# Shaping a minibinder for an SCP2 domain-containing protein

The target is an SCP2 domain-containing protein from an Acidimicrobiia bacterium: MGPHPFLSPEWIEAALVLREELASAAPIPVHVARVNLVVTDTPFDDGQFRAYIDTEAGGPLPIPGTLDNADATVILDYPAALAAFVTDDPDIVAHGFLTGTLRVDGDLALVLILFGEGMTDEQAAFARHAQTRLRAITILSED

The starting binder is a 77-residue minibinder: MSRRRRRRRDRRSWRAIAFLADFISEYQEENLEEAGIDPEEAREPLEVIREAVEEEGLEDLLKFVDTLLDYVDRLER

The site on the target is largely helical, running from Pro90 to Thr99 and from Leu108 to Gly116, with neighbouring strand and loop residues such as Leu102, His31 and Glu117. All structures and outcomes here are computed, not measured. The starting binder, our first lead, has no reliably predicted pose, so its residues have no contacts we can assign.

## 1. Tyr27Ile/Leu68Phe

Would Tyr27Ile/Leu68Phe, in the binder's first and third helices, outcompete the current lead? Plausibly not; they are predicted to be evenly matched. Ile27 rests on the target's Leu98, and Phe68 on Ala94, Phe97 and Leu98, but these contacts bring no clear advantage. The starting binder stays.

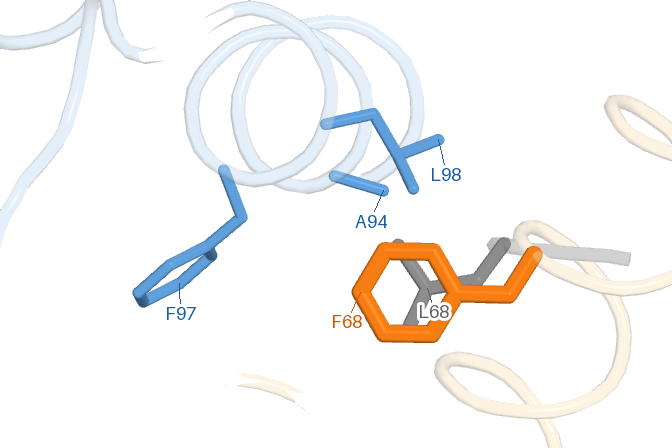
Leu68Phe beside Ala94, Phe97 and Leu98, with the old side chain gray, the new one orange and target residues blue. Only one of the repeated predictions is pictured each time, with dashes for its possible hydrogen bonds; only those that persist from model to model count as bonds in the text.

## 2. Ala21Val/Phe64Met

Is Ala21Val/Phe64Met, adding a branch in the first helix and removing a ring from the third, a gain or a loss? The prediction is a loss. No dependable pose emerges to tell us why.

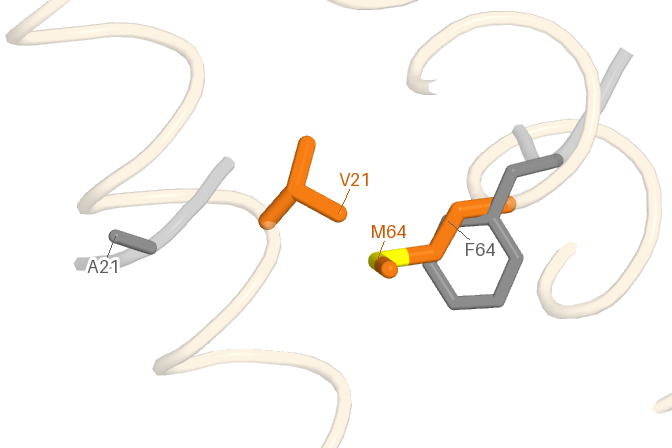
Ala21Val/Phe64Met, with the old binder laid onto the new pose and no target residue close enough to draw.

## 3. Ile17Val/Phe23Leu

If we shrink two hydrophobic residues of the first helix with Ile17Val/Phe23Leu, should we expect improvement? No, expect a decline. The binder's placement remains uncertain, so we cannot blame either substitution.

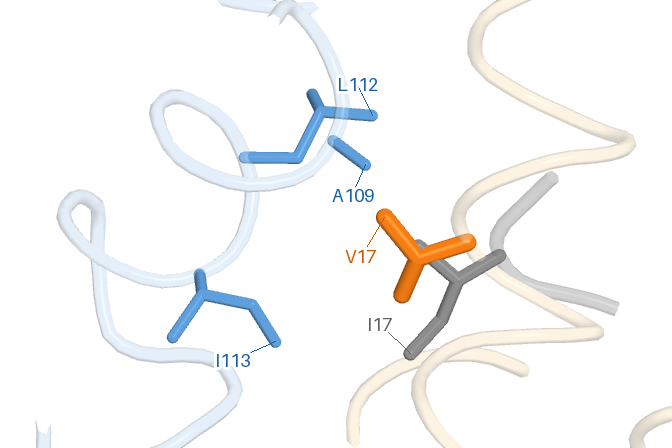
Ile17Val with the target's Ala109, Leu112 and Ile113.

## 4. Ala21Leu/Glu34Asp

What impact would Ala21Leu/Glu34Asp have, enlarging a first-helix residue and shortening an acid in a loop? Negative, by prediction, and again without a trustworthy pose. Both designs that enlarge Ala21 have lost, though each carries another change.

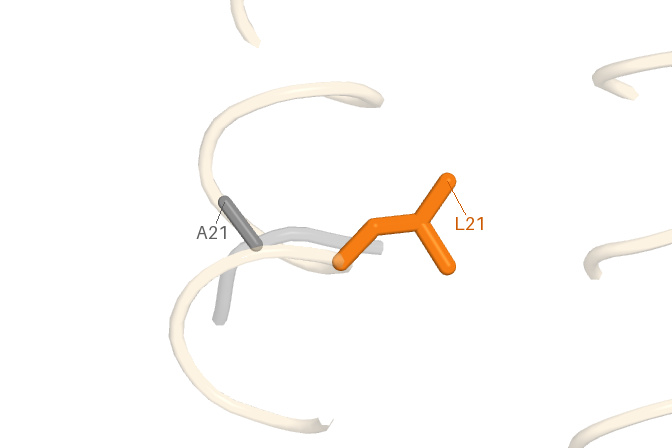
Ala21Leu, with the old binder laid onto the new pose and no target residue near enough to show.

## 5. Glu34Asp

Would the loop substitution Glu34Asp alone beat the current lead? Plausibly not; the computed result is about even. Asp34 makes no lasting contact with the target. This suggests that Ala21Leu was the liability in the previous pair.

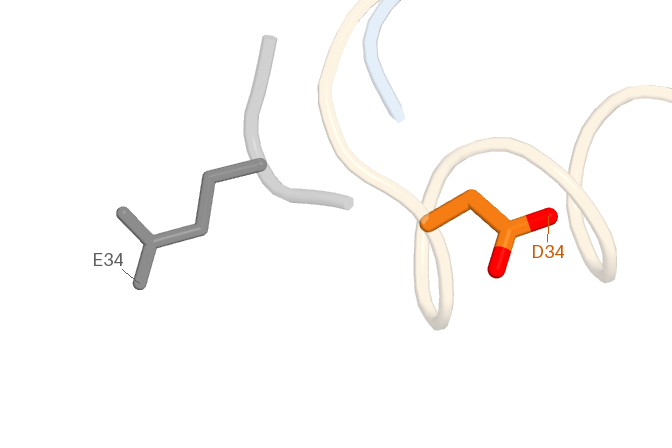
Glu34Asp, with the old binder laid onto the new pose and no target residue within drawing range.

## 6. Arg5Ser/Leu61Lys/Leu68Phe

Is Arg5Ser/Leu61Lys/Leu68Phe, which removes a charge from the first helix and adds a charge and a ring to the third, a gain or a loss? It is modelled as a loss, with no settled pose. Lysine may be a poor replacement for hydrophobic Leu61, but we cannot separate the three effects.

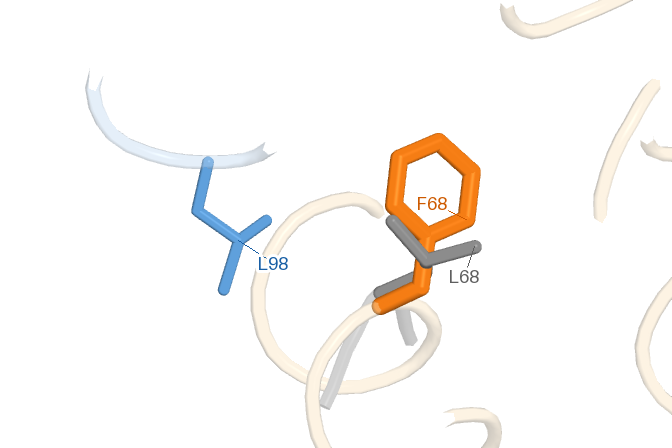
Leu68Phe near the target's Leu98, with the old binder laid onto the new pose.

## 7. Ser13Gln/Tyr27Trp

If we introduce Ser13Gln/Tyr27Trp into the first helix, should the binder improve? Yes, improvement is expected, and this becomes the current lead. Trp27 lies against the target's Leu98 and hydrogen-bonds to its backbone, while Gln13 finds no consistent partner. Tryptophan is the likelier contributor, since it offers both a broad ring and a hydrogen-bond donor, which isoleucine's side chain lacks.

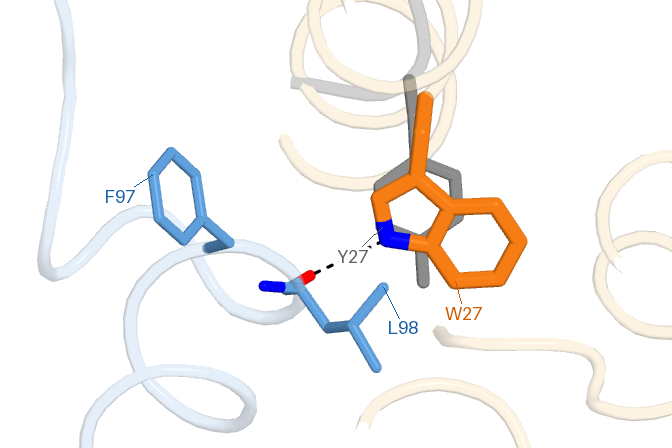
Tyr27Trp beside the target's Phe97 and Leu98.

## 8. Ser25Asn

Ser25, in the first helix, only grazes the target's Leu108. How would Ser25Asn affect binding? Positively, the prediction says, and we keep it. Asn25 brushes Val104 as well as Leu108, but such faint contacts do not explain the gain.

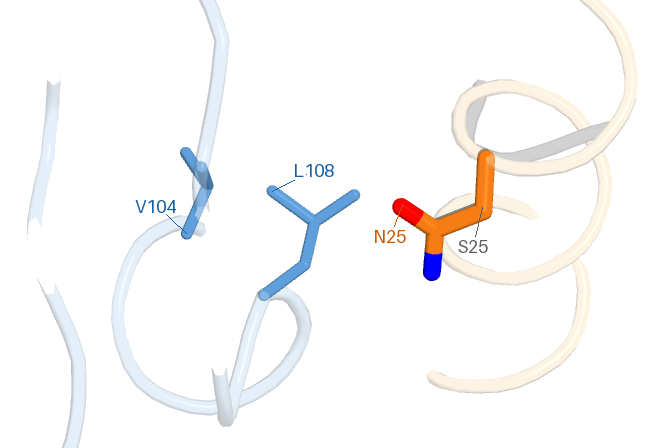
Ser25Asn near the target's Val104 and Leu108.

## 9. Ile24Val/Thr67Ile

The binder's Ile24 sits on Phe97 and Leu108, and its Thr67 on Pro90, Asp91 and Ala94. Would Ile24Val/Thr67Ile outcompete the current lead? No, it is predicted to lose. Both positions keep their partners, while the binder's Gln28 gains Phe97 and its Leu61 gains Leu112. Perhaps valine underfills its place, or isoleucine is too bulky beside Asp91.

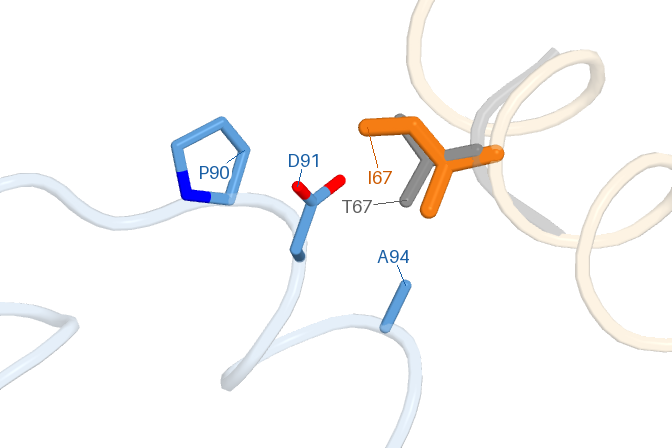
Thr67Ile against the target's Pro90, Asp91 and Ala94.

## 10. Asp10Arg/Trp14Leu/Thr67Ala

Asp10 has no regular partner, Trp14 covers the target's Ala109 and Ile113, and Thr67 meets Pro90, Asp91 and Ala94. Is Asp10Arg/Trp14Leu/Thr67Ala a gain or a loss? A predicted gain, and all three carry forward.

Arg10 skims Val30 and Met119, Leu14 moves to His31 and Met119, and Ala67 keeps Pro90 and Asp91. The binder's Gln13, Ile17 and Leu61 gain Met119, Leu112 and Gly116 respectively, while residues 58 to 60 give up packing and backbone hydrogen bonds with Glu117. Smaller side chains may let the helices settle differently, though no single substitution can take the credit.

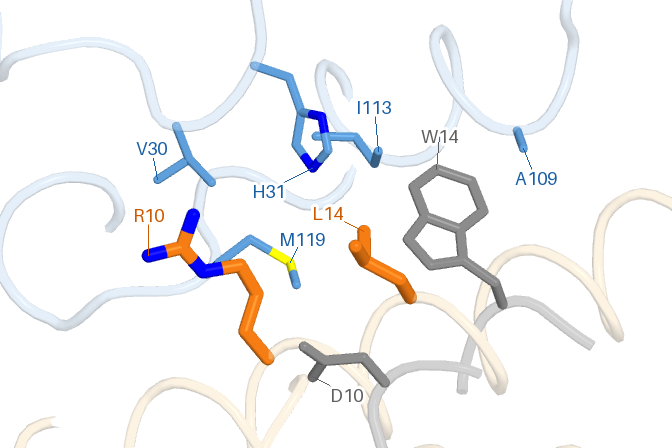
Trp14Leu and Asp10Arg with the target's Val30, His31, Ala109, Ile113 and Met119.

## 11. Gln13Phe

Gln13 now leans on the target's Met119. Should we expect Gln13Phe to help? No, expect a decline. Phe13 reaches both Ile113 and Met119, but the binder's Leu14 loses Met119, and its Asp60 and Leu61 lose Gly116. The ring seems to win its contact at the expense of others.

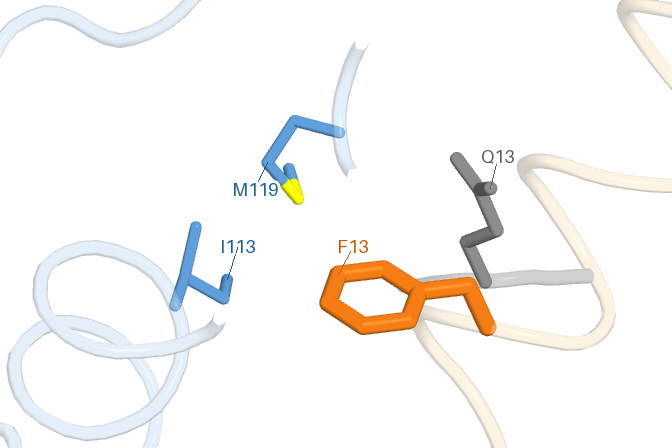
Gln13Phe beside the target's Ile113 and Met119.

## 12. Leu68Trp

Leu68, in the third helix, rests on the target's Ala94 and Leu98. What impact would Leu68Trp have? Strongly negative, as computed. Trp68 touches Phe97 and Leu98 but leaves Ala94. The binder gains contacts with Glu117 and a hydrogen bond from Tyr71 to His95, yet Gln13 and Leu14 lose Met119, and Leu14 also loses His31. The large double ring probably shifts the whole binder.

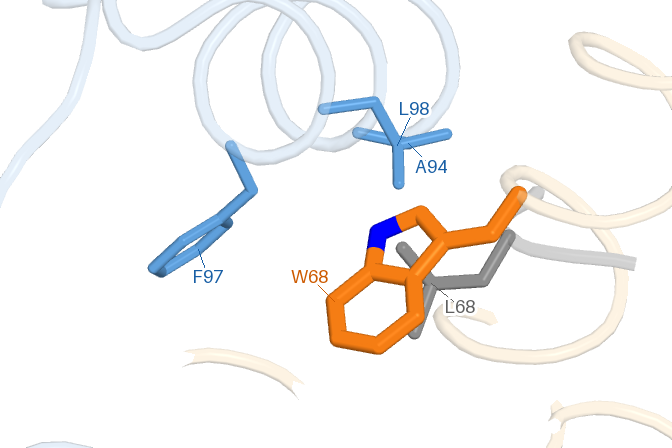
Leu68Trp with the target's Ala94, Phe97 and Leu98.

## 13. Ala18Arg

Ala18, in the first helix, has no stable contact with the target. Would Ala18Arg outcompete the current lead? Plausibly not; the models are about level, so the lead stands. Arg18 finds no partner either, and the binder's Leu14 slips from His31 at no evident cost.

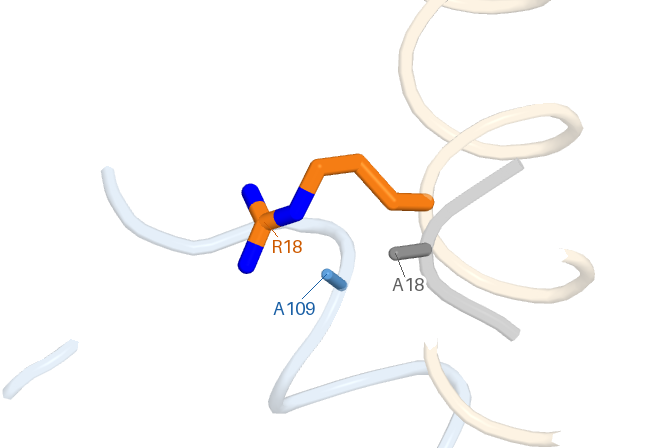
Ala18Arg near the target's Ala109.

## 14. Asp60Ala/Phe64Leu/Tyr71Phe

Along the third helix, Asp60 touches Gly116 and the similarly charged Glu117, Phe64 covers Val93, Ala94 and Phe97, and Tyr71 meets His95, Leu98 and Thr99. Is Asp60Ala/Phe64Leu/Tyr71Phe a gain or a loss? A computed gain, giving us a new lead. All three keep their partners, and the binder's Lys63 now reaches Pro90. Relief of repulsion with Glu117 is a reasonable explanation, although the other two substitutions may contribute.

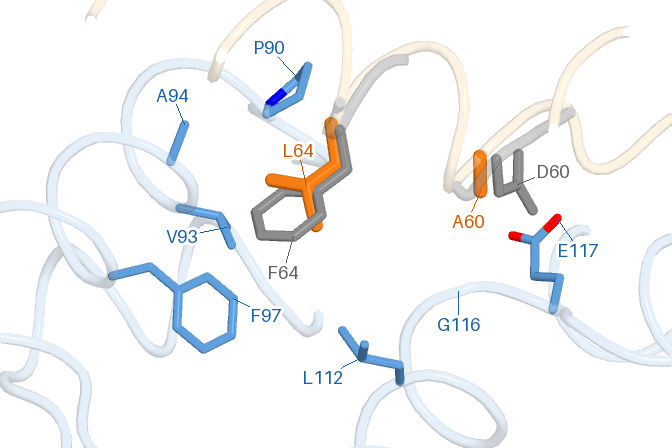
Phe64Leu and Asp60Ala with the target's Pro90, Val93, Ala94, Phe97, Leu112, Gly116 and Glu117.

## 15. Ala60His/Val72Asp

Ala60 lies against the target's Gly116 and Glu117, and Val72 just brushes Leu98. If we introduce Ala60His/Val72Asp, should binding improve? No, a decline is expected. His60 adds hydrogen bonds to Asp88 and the Phe115 backbone, but Asp72 leaves the target, Ala67 loses Asp91, and Phe71 loses Thr99. Either substitution could be unseating the third helix.

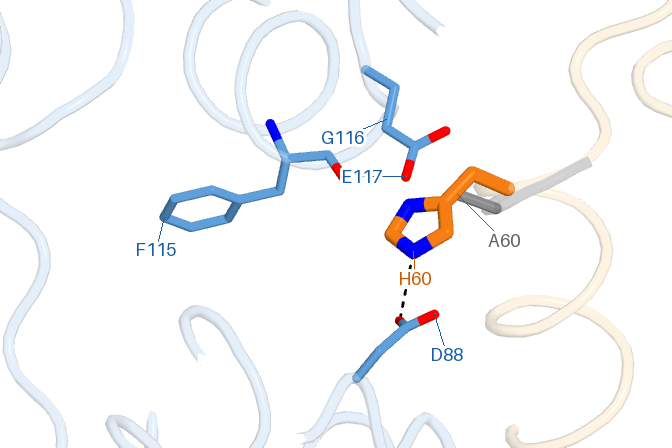
Ala60His among the target's Asp88, Phe115, Gly116 and Glu117.

## 16. Glu44Arg

Glu44, in the second helix, makes no persistent target contact. What would the charge reversal Glu44Arg do? Its predicted impact is negligible, and we leave it behind. Arg44 also stays clear of the target, which probably explains the indifference.

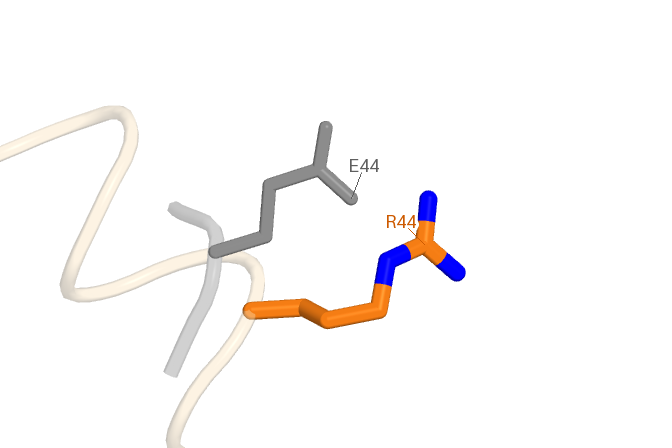
Glu44Arg, with no target residue close enough to draw.

## 17. Asn31Leu/Glu34Gly/Val53Leu/Leu68Met

The binder's Asn31, Glu34 and Val53 have no regular partners, while Leu68 touches Ala94 and Leu98. Would Asn31Leu/Glu34Gly/Val53Leu/Leu68Met outcompete the current lead? Yes, it is predicted to, and we keep all four.

Leu31 reaches the target's Thr99, and Met68 adds Phe97 without giving up Ala94 or Leu98. Gly34 and Leu53 remain out of contact. The binder's Arg10 forms a salt bridge with Glu117 and Leu58 settles against that residue, while Gln13 loses Met119. Flexible methionine may fit where tryptophan could not, but its effect is not isolated.

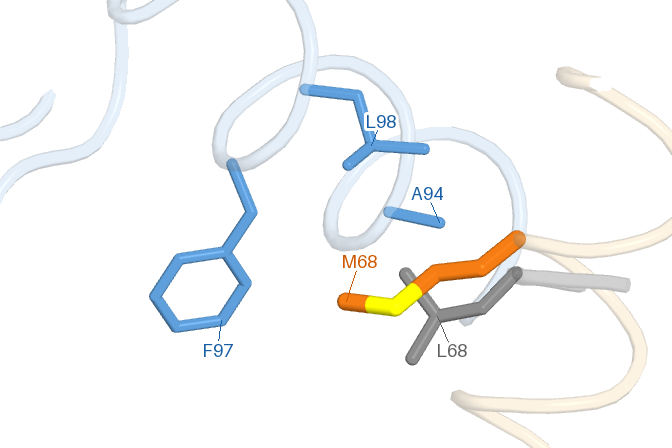
Leu68Met against the target's Ala94, Phe97 and Leu98.

## What this target wants

Design 17 is the best overall, with a confidently modelled interface and far better predicted binding than the start: MSRRRRRRRRRRQLRAIAFLADFINEWQEELLEGAGIDPEEAREPLEVIREALEEEGLEALLKLVDAMLDFVDRLER

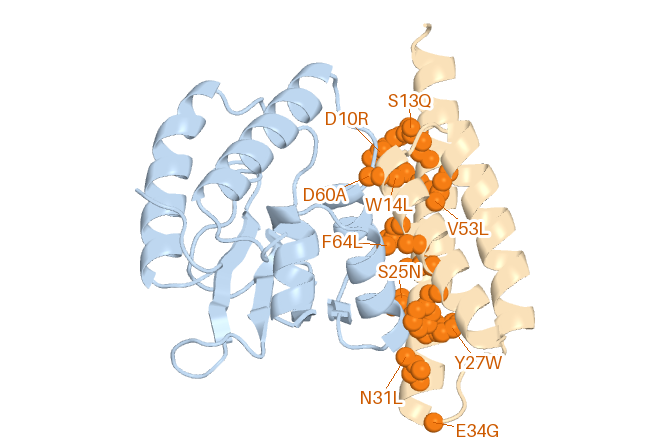
The final complex, with the target pale blue, the binder pale orange and side chains that differ from the start as orange spheres.

The predictions favor two binder helices with largely hydrophobic faces. On the first, Leu14, Ile17, Leu20, Ala21 and Ile24 cover the target's Leu108, Ala109, Leu112, Ile113 and Phe97. Trp27 and Gln28 add hydrogen bonds to exposed target backbone at Leu98, Phe97 and Leu102, and Leu31 meets Thr99. Asn25 is favored too, for unclear reasons.

On the third helix, the models favor medium-sized aliphatic side chains, Leu61, Leu64 and Met68, over Leu112 and the patch from Val93 to Leu98. Small alanines sit at 60 and 67, and Phe71 covers His95, Leu98 and Thr99. Near the target's Glu117, the best design has a positive charge at 10 and no acid at 60. The binder's Asp70 still lies near the like charge of Asp91, and no alternative was tried.

The predictions argue against tryptophan at 68, phenylalanine at 13 and, less certainly, anything larger than alanine at 21. Changing the charge at 18 or 44 does little. Throughout, a new contact is worth judging by what happens to the rest of the interface.